Scientist: The target is the thiosulfate sulfurtransferase PspE from Eubacteriales.

Target sequence: MNICMMKAKELDYYKNEKGGILIDLRGAGEYRKDHIPGAVNVPYDTLERFAAVSDKRQLYLLYCDRGIMSLKAARRLAREGYQICALAGGLKAYREWQIYAD

Starting minibinder: MIERGLRRIRRRLRELDGLSASEIRAFVRMARRVMRELRGDPSPRAVRSRLRELYRASGLSVAQEPAIFALLLWLIYDSLEAMRRARRRRRR

Modelled complex:
């Protein structure tokens, strides 16, 4: 069905007002180097195990570098009944938006 | 073992923004207790329930509570399952 895609400018709204938990799907090294504040690192290859123990009522906000992995993950998890949004354009788009918004 | 899982948990909590050293120590103590108690019969529901009880009793109030609980639930259960698999291999 339709996938929840959030734009960079909407991320703070989903995190702060909708109670979404921000999930960084990149590898641990990339996460330690730089990540969106408040994100929990769940590398893509560990996501299935994370999801299996997660509360399906909790909103998760997935991102990766450019949005491709997070969209793929969001499609799969939404079919399984999880509440998921993917960040369109990934971390790259978010960082670009931050520059213009500052 | 439990200590390997706890080292991983401590590392991951340090990587999160906004937790003090004392808060991290408290969460690690909670995780240790949950792992010890549920080592023989690990289920996600039991881990979540016990972790929530310990958090309520701790008096902690952290802004990122949902993110921390999601992280701890995943890592505690993952550690318990790894230990369970290792025990089954040794027994055959």

Colleague: Every structure and outcome here comes from computational prediction, with nothing measured in an assay.

Scientist: The first round is p.Glu15Val + p.Leu16Asn + p.Asp17Lys + p.Arg48Asp. The binder's Glu15 salt-bridges target Arg32, Leu16 rests on target Val40, Asp17 hydrogen-bonds to the target's Gly38 backbone, and Arg48 grazes target Asp55.

Colleague: Computed binding goes down sharply, with no reliable pose. Losing an ion pair and a hydrophobic contact together may be too much.

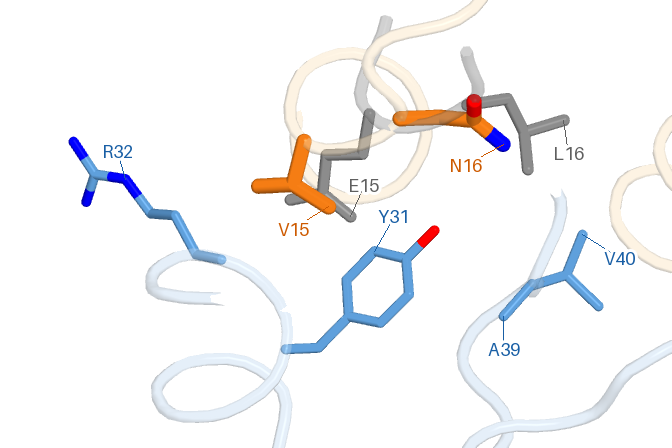
Swaps p.Glu15Val + p.Leu16Asn by target Tyr31, Arg32 and Val40, with old side chains gray, new ones orange and target residues blue. Only one of the repeated predictions is pictured each time, with dashes for its possible hydrogen bonds; only those that persist from model to model count as bonds in the text.

Scientist: What about p.Glu15Asp + p.Val34Ile? Glu15, in the binder's first helix, lies against target Tyr31 and Arg32, while Val34 has no lasting target contact.

Colleague: That is computed to be favorable and becomes the working design. Asp15 keeps both partners and the salt bridge, and the binder's Asp17 and Gln64 now pack against target His35 and Gly38. The shorter acid may let the surfaces settle closer, though Ile34, still off the interface, could contribute indirectly.

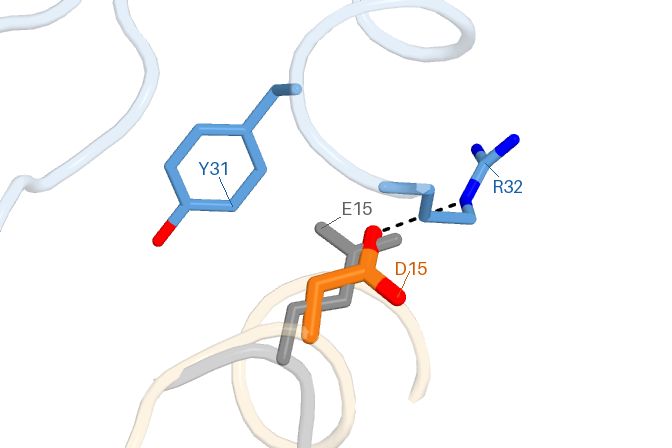
Swap p.Glu15Asp beside target Tyr31 and Arg32.

Scientist: Next is p.Leu16Ile + p.Pro44Lys + p.Gln64Asp + p.Ala70Gln. The old residues touch target Val40, Val53, Gly38 and Phe50, respectively.

Colleague: Computed binding goes down. Lys44, Asp64 and Gln70 add polar links to target Ala52, Lys15 and Ser54, but Ile16 only brushes Val40, and the binder's Asp17 loses its Gly38 hydrogen bond. The additions apparently cannot make up for a loosened loop.

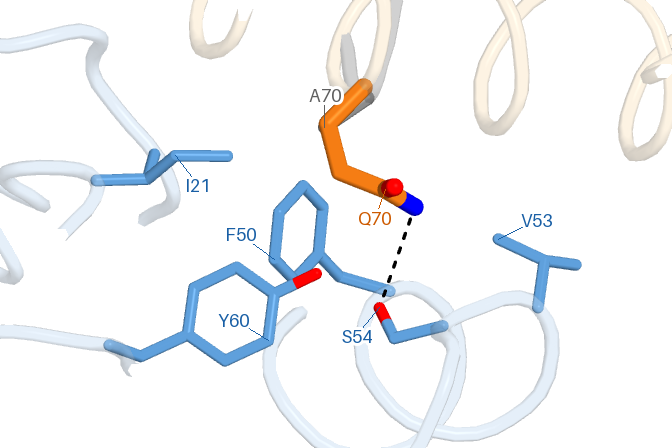
Swap p.Ala70Gln among target Phe50, Ser54 and Tyr60.

Scientist: And p.Leu16Phe + p.Arg48Val + p.Ala67Glu + p.Tyr77Phe? Leu16 meets target Val40 and Ala67 target Ile21. Tyr77 leans on target Val53, whose backbone takes a hydrogen bond from Arg48.

Colleague: The set is computed to be strongly unfavorable, and no convincing complex forms. Valine cannot supply that side-chain hydrogen bond, and a charge beside hydrophobic Ile21 is plausibly costly.

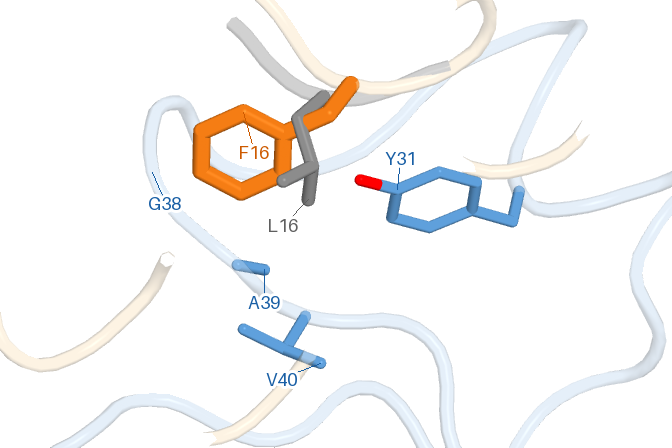
Swap p.Leu16Phe near target Tyr31, Ala39 and Val40.

Scientist: Consider p.Pro44Lys + p.Arg48Glu + p.Gln64Met + p.Leu71Lys. Pro44 and Arg48 contact target Val53, Gln64 target Gly38, and Leu71 target Val40.

Colleague: There is a large drop in computed binding. Lys44 and Lys71 reach the backbone of target Ala52 and Asn41, but Glu48 and Met64 disengage. Lys71 also brings a charge to a greasy spot, where shedding its water may be expensive.

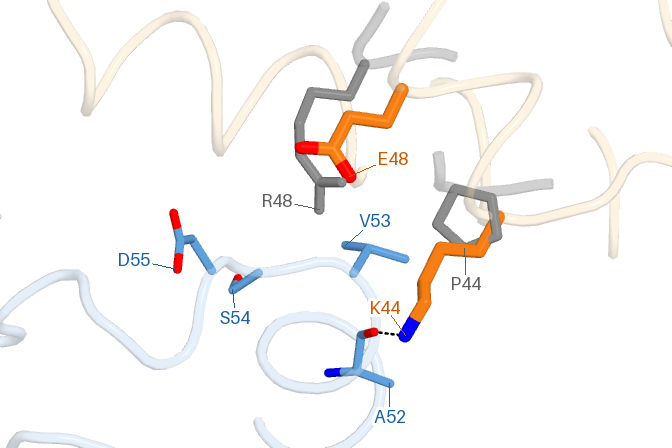
Swaps p.Pro44Lys + p.Arg48Glu near target Ala52 and Val53.

Scientist: How does p.Asp15His + p.Leu16Ile + p.Asp17Glu + p.Ala70Glu fare? On the target, Asp15 pairs with Arg32, Leu16 covers Val40, Asp17 hydrogen-bonds to His35 and Gly38, and Ala70 faces Phe50.

Colleague: Computed binding falls a long way. His15 lacks the salt bridge, Ile16 hardly reaches Val40, and Glu17 loses the hydrogen bonds, suggesting that length matters there as well as charge. Glu70 presses an acid against the target's nonpolar Ile21 and Phe50.

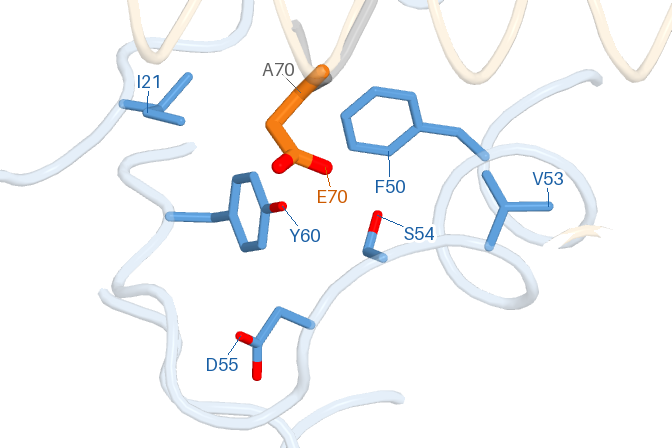
Swap p.Ala70Glu beside target Ile21 and Phe50.

Scientist: Now p.Arg12Asn + p.Asp15Phe + p.Pro66Tyr + p.Ala67Met. Arg12 hydrogen-bonds to the target's Asn41 backbone, Asp15 pairs with target Arg32, and Pro66 and Ala67 sit on target Ile21.

Colleague: This is computed to be highly unfavorable, leaving the binder's placement uncertain. Polar anchors probably vanish just as extra bulk crowds Ile21.

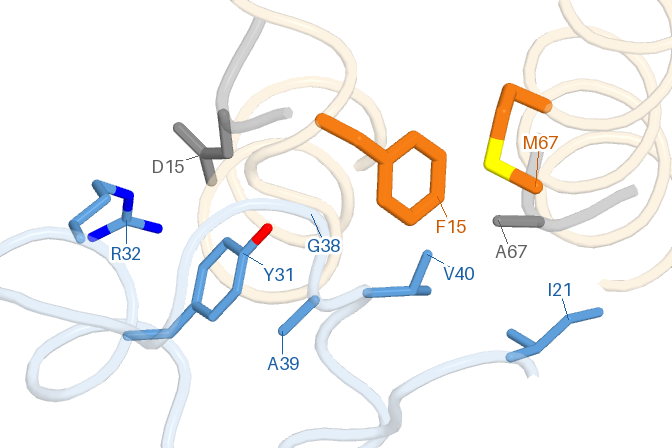
Swaps p.Asp15Phe + p.Ala67Met overlaid on the working design's pose, near target Ile21, Tyr31 and Arg32.

Scientist: What of p.Pro66Arg + p.Ala67Ile? Both old residues lie early in the binder's fourth helix, against target Ile21.

Colleague: Computed binding goes down. Both replacements still touch Ile21, Arg66 hydrogen-bonds to the target's Gly19 backbone, and Ile67 reaches target Val40. Yet the binder's Gln64 leaves target Gly38, so larger side chains may prop this end away.

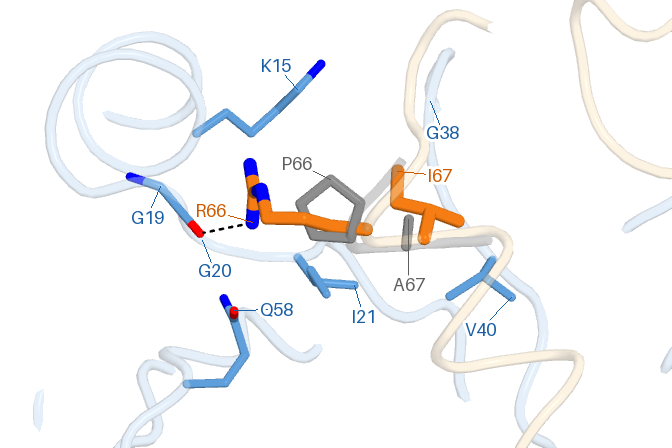
Swaps p.Pro66Arg + p.Ala67Ile near target Gly19, Ile21 and Val40.

Scientist: Take p.Leu16Pro + p.Pro44Val + p.Arg48Ile + p.Asp78Glu. Leu16 contacts target Val40, Pro44 and Arg48 target Val53, and Asp78 forms a salt bridge with target Arg49.

Colleague: The combination is computed to be very unfavorable, without a trustworthy pose. Proline could distort the binder's loop, and Ile48 cannot replace arginine's hydrogen bond, but the individual effects are inseparable.

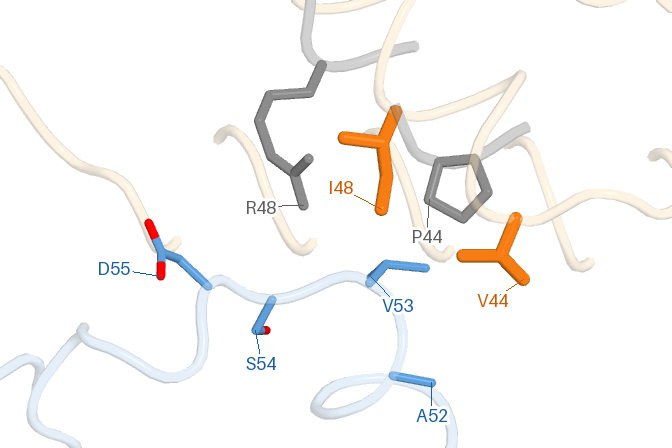
Swaps p.Arg48Ile + p.Pro44Val around target Ala52 and Val53.

Scientist: Then p.Arg12Asn + p.Asp17Ser + p.Ala67Phe + p.Ala70Val? Arg12 hydrogen-bonds to target Asn41, and Asp17 to target His35 and Gly38. The alanines face target Ile21 and Phe50.

Colleague: Computed binding drops steeply, and the binder shifts. Asn12 and Ser17 lose those hydrogen bonds, Phe67 lands on target Gly38, Ala39 and Val40, and Val70 touches both Ile21 and Phe50. The added bulk may displace a binder that is now less firmly tethered.

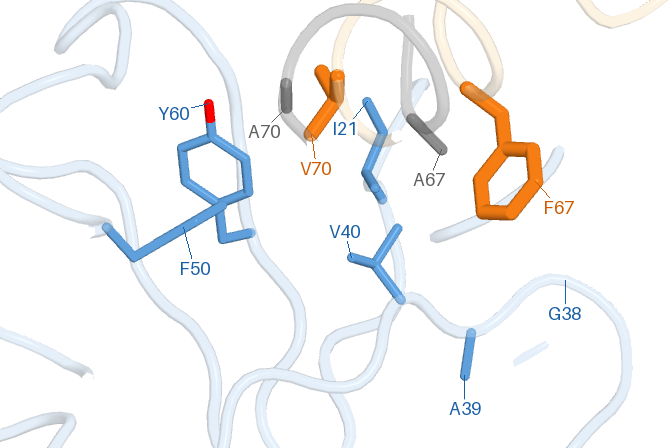
Swaps p.Ala67Phe + p.Ala70Val among target Ile21, Gly38, Val40 and Phe50.

Scientist: Another round has p.Arg12His + p.Arg48Val + p.Pro66Ile + p.Ala70Val. The arginines hydrogen-bond to the backbone of target Asn41 and Val53, while Pro66 meets target Ile21 and Ala70 target Phe50.

Colleague: It is computed to be markedly unfavorable, with a shifted pose. Val48, Ile66 and Val70 still pack on the same partners, but both arginine hydrogen bonds disappear, and the binder's Asp17 leaves target His35. Hydrophobic contact alone seems insufficient to hold the alignment.

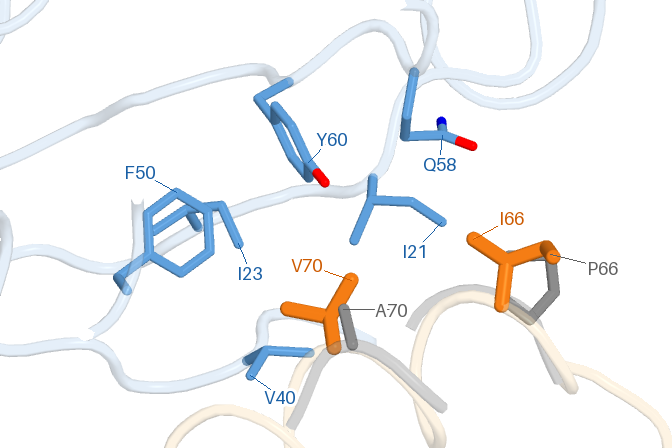
Swaps p.Ala70Val + p.Pro66Ile near target Ile21 and Phe50.

Scientist: What happens with p.Tyr77Pro + p.Asp78Ser? In the fourth helix, Tyr77 lies on target Val53 and Asp78 pairs with target Arg49.

Colleague: Computed binding goes far down. Neither new residue holds on to the target, and the binder's Gln64 and Ala67 lose contacts too. Proline lacks the backbone hydrogen a helix needs, which could explain such distant effects.

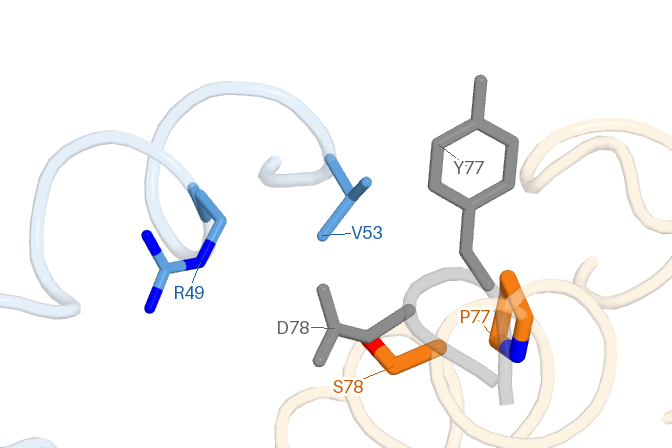
Swaps p.Tyr77Pro + p.Asp78Ser opposite target Arg49 and Val53.

Scientist: How about p.Asp15Ile + p.Pro44Ala + p.Gln64Ser + p.Leu73Ala? Asp15 pairs with target Arg32, Gln64 touches target Gly38, and Pro44 and Leu73 flank target Val53.

Colleague: The result is computed to be unfavorable. Ile15 packs against target Tyr31 and Arg32 without the salt bridge, which may be part of the cost. Ala44 retains Val53, but Ala73 falls short of it, and Ser64 scarcely reaches Gly38.

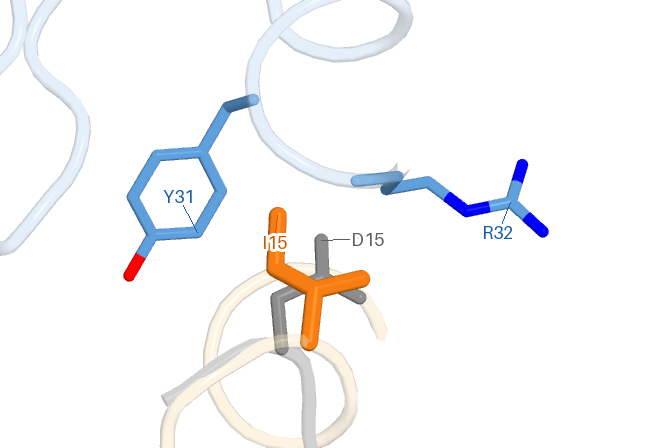
Swap p.Asp15Ile beside target Tyr31 and Arg32.

Scientist: Next comes p.Arg10Glu + p.Pro44Ala + p.Ile68Val + p.Trp74Phe. Arg10 and Ile68 have no stable target contact, Pro44 touches target Val53, and Trp74 spans target Val42, Thr46, Arg49 and Phe50.

Colleague: Computed binding goes up, making this the working design. Phe74 sits against Arg49, Phe50 and Val53, and Ala44 keeps Val53, although the binder's Leu73 lets go of it. The smaller ring may fit this target helix more neatly. Glu10 and Val68 remain off the interface, but no single swap can take the credit.

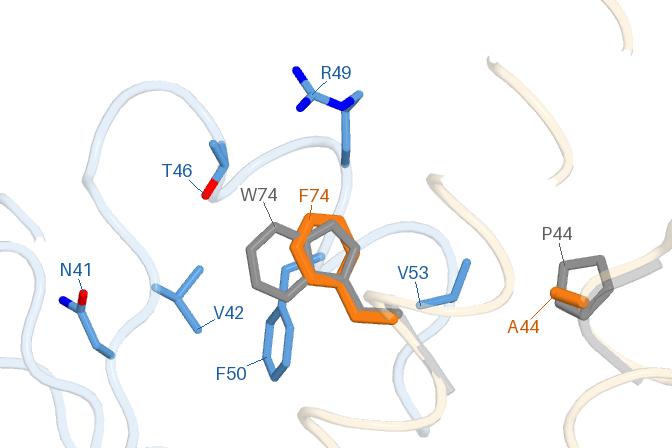
Swaps p.Trp74Phe + p.Pro44Ala near target Arg49, Phe50 and Val53.

Scientist: From there, p.Leu16Phe + p.Ala44Met + p.Arg48Glu + p.Asp78Ser? Leu16 rests on target Val40, Ala44 and Arg48 contact target Val53, and Asp78 pairs with target Arg49.

Colleague: That is computed to be unfavorable. Phe16 spreads onto target Ala39 and Met44 keeps Val53, but Glu48 and Ser78 detach. The lost hydrogen bond and salt bridge likely outweigh any added packing.

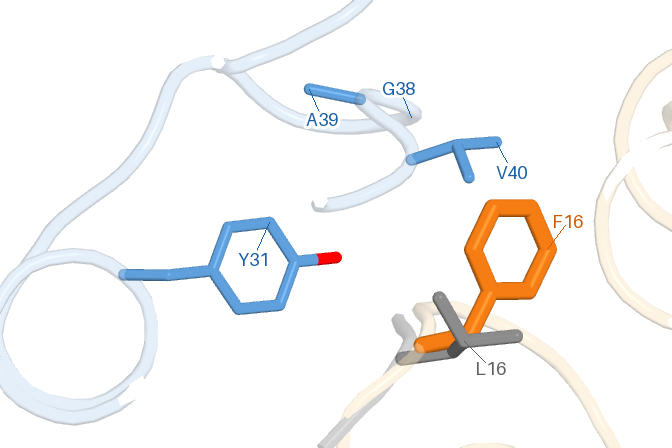
Swap p.Leu16Phe beside target Ala39 and Val40.

Scientist: And p.Gln64Glu + p.Glu65Ala + p.Phe69Leu + p.Glu81Met? Only Gln64 steadily touches the target, at Gly38.

Colleague: Computed binding is essentially unchanged, so the working design stays. Glu64 keeps Gly38 and adds a salt bridge to target Lys15, while the others remain uninvolved. Water may compete with that ion pair, limiting its value.

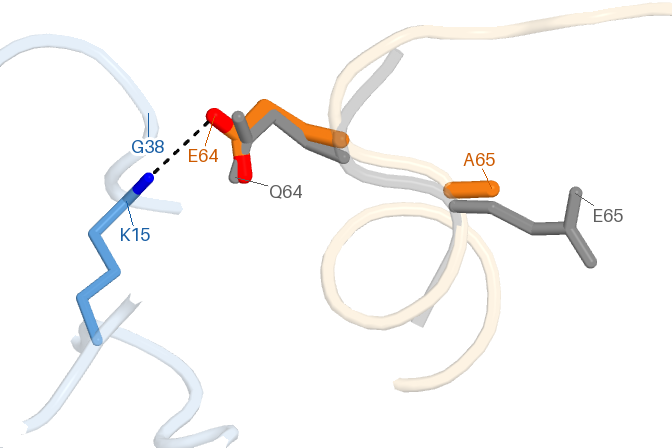
Swaps p.Gln64Glu + p.Glu65Ala near target Lys15 and Gly38.

Scientist: What about p.Tyr77His + p.Asp78Glu? Tyr77 packs against target Val53, and Asp78 salt-bridges target Arg49.

Colleague: The pair is computed to be about neutral and is not carried forward. His77 still lies on Val53, and Glu78 keeps the salt bridge. Preserving a ring and an acid appears to be enough here.

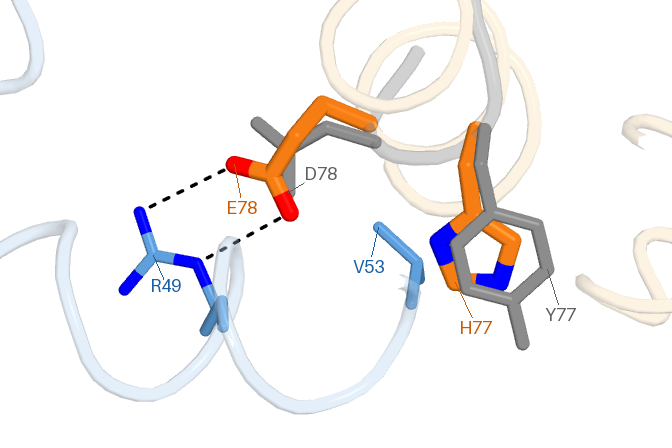
Swaps p.Asp78Glu + p.Tyr77His facing target Arg49 and Val53.

Scientist: Now p.Asp17Leu + p.Ala67Gly + p.Phe74Ile + p.Asp78Pro. On the target, Asp17 engages His35 and Gly38, Ala67 touches Ile21, Phe74 covers Arg49, Phe50 and Val53, and Asp78 pairs with Arg49.

Colleague: Computed binding plunges, and no dependable pose emerges. Both acids and the aromatic ring are gone, and glycine and proline probably destabilize the fourth helix.

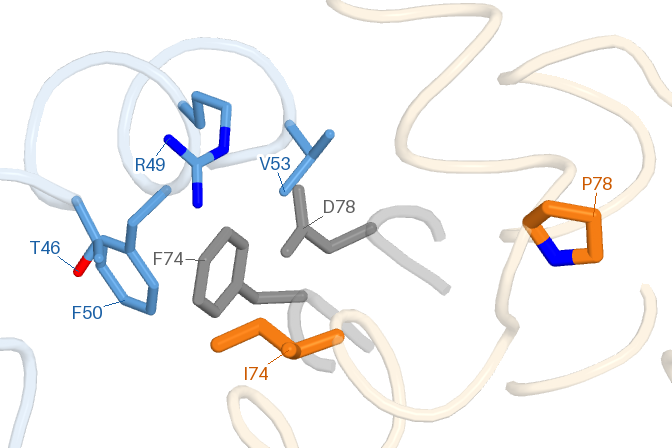
Swaps p.Phe74Ile + p.Asp78Pro superimposed on the working design's pose, near target Arg49, Phe50 and Val53.

Scientist: Consider p.Asp15Glu + p.Gln64Ser + p.Ala67Asp + p.Leu71Ile. Asp15 contacts target Tyr31 and Arg32, Gln64 target Gly38, and Ala67 target Ile21. Leu71 skims the target around Val40.

Colleague: This is computed to be strongly unfavorable. Glu15 keeps the salt bridge but leaves Tyr31, Ser64 disengages, and Ile71 packs on Val40. Asp67 sets a charge against Ile21, a plausible culprit, since the starting design already tolerates Glu15.

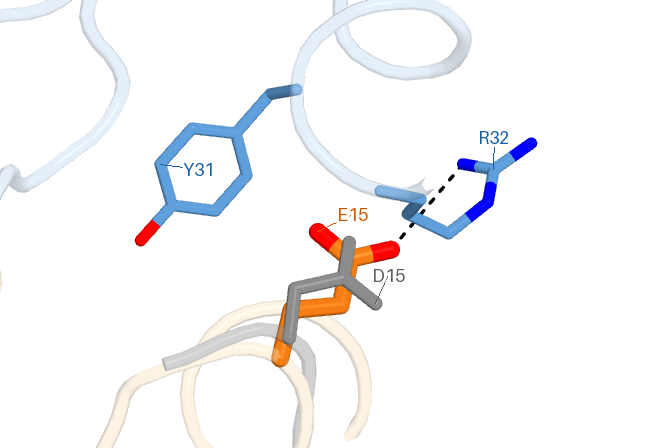
Swap p.Asp15Glu beside target Tyr31 and Arg32.

Scientist: Which design comes out best overall?

Colleague: The one carrying p.Arg10Glu + p.Glu15Asp + p.Val34Ile + p.Pro44Ala + p.Ile68Val + p.Trp74Phe. Its computed binding exceeds the start's, and its interface is confidently predicted.

Final sequence: MIERGLRRIERRLRDLDGLSASEIRAFVRMARRIMRELRGDPSARAVRSRLRELYRASGLSVAQEPAVFALLLFLIYDSLEAMRRARRRRRR

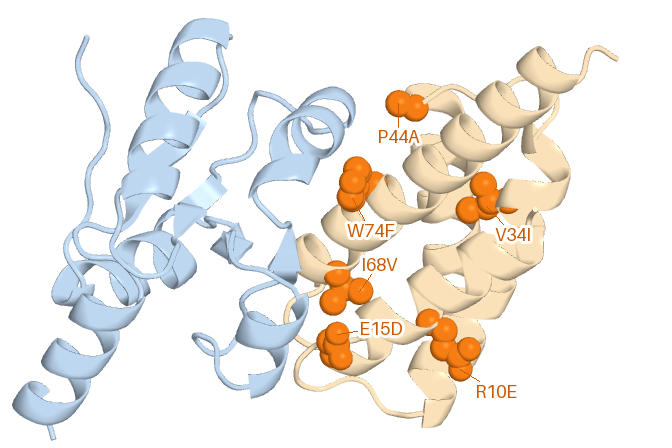
The whole final complex, with the target pale blue, the binder pale orange and side chains that differ from the start as orange spheres.

Scientist: So what does this target want from a binder?

Colleague: The predictions favor close hydrophobic packing held by well-placed polar contacts, though the swaps come in groups, so each preference is an inference. The binder's fourth helix does best with compact Pro66, Ala67 and Ala70 against target Ile21 and Phe50, Phe74 against target Arg49, Phe50 and Val53, and a ring at 77 on Val53. Binder Ala44 also meets Val53, and Leu16 covers target Val40.

Around that, they favor acids facing the target's arginines: binder Asp15 for Arg32, and either Asp78 or Glu78 for Arg49. Binder Asp17 hydrogen-bonds to target His35 and Gly38, binder Arg12 and Arg48 reach the backbone of target Asn41 and Val53, and glutamine or glutamate at 64 rests on Gly38.

They argue against bulk or charge at binder positions 66, 67 and 70, lysine at 71, proline in the middle of the fourth helix, and giving up those polar anchors for new contacts elsewhere.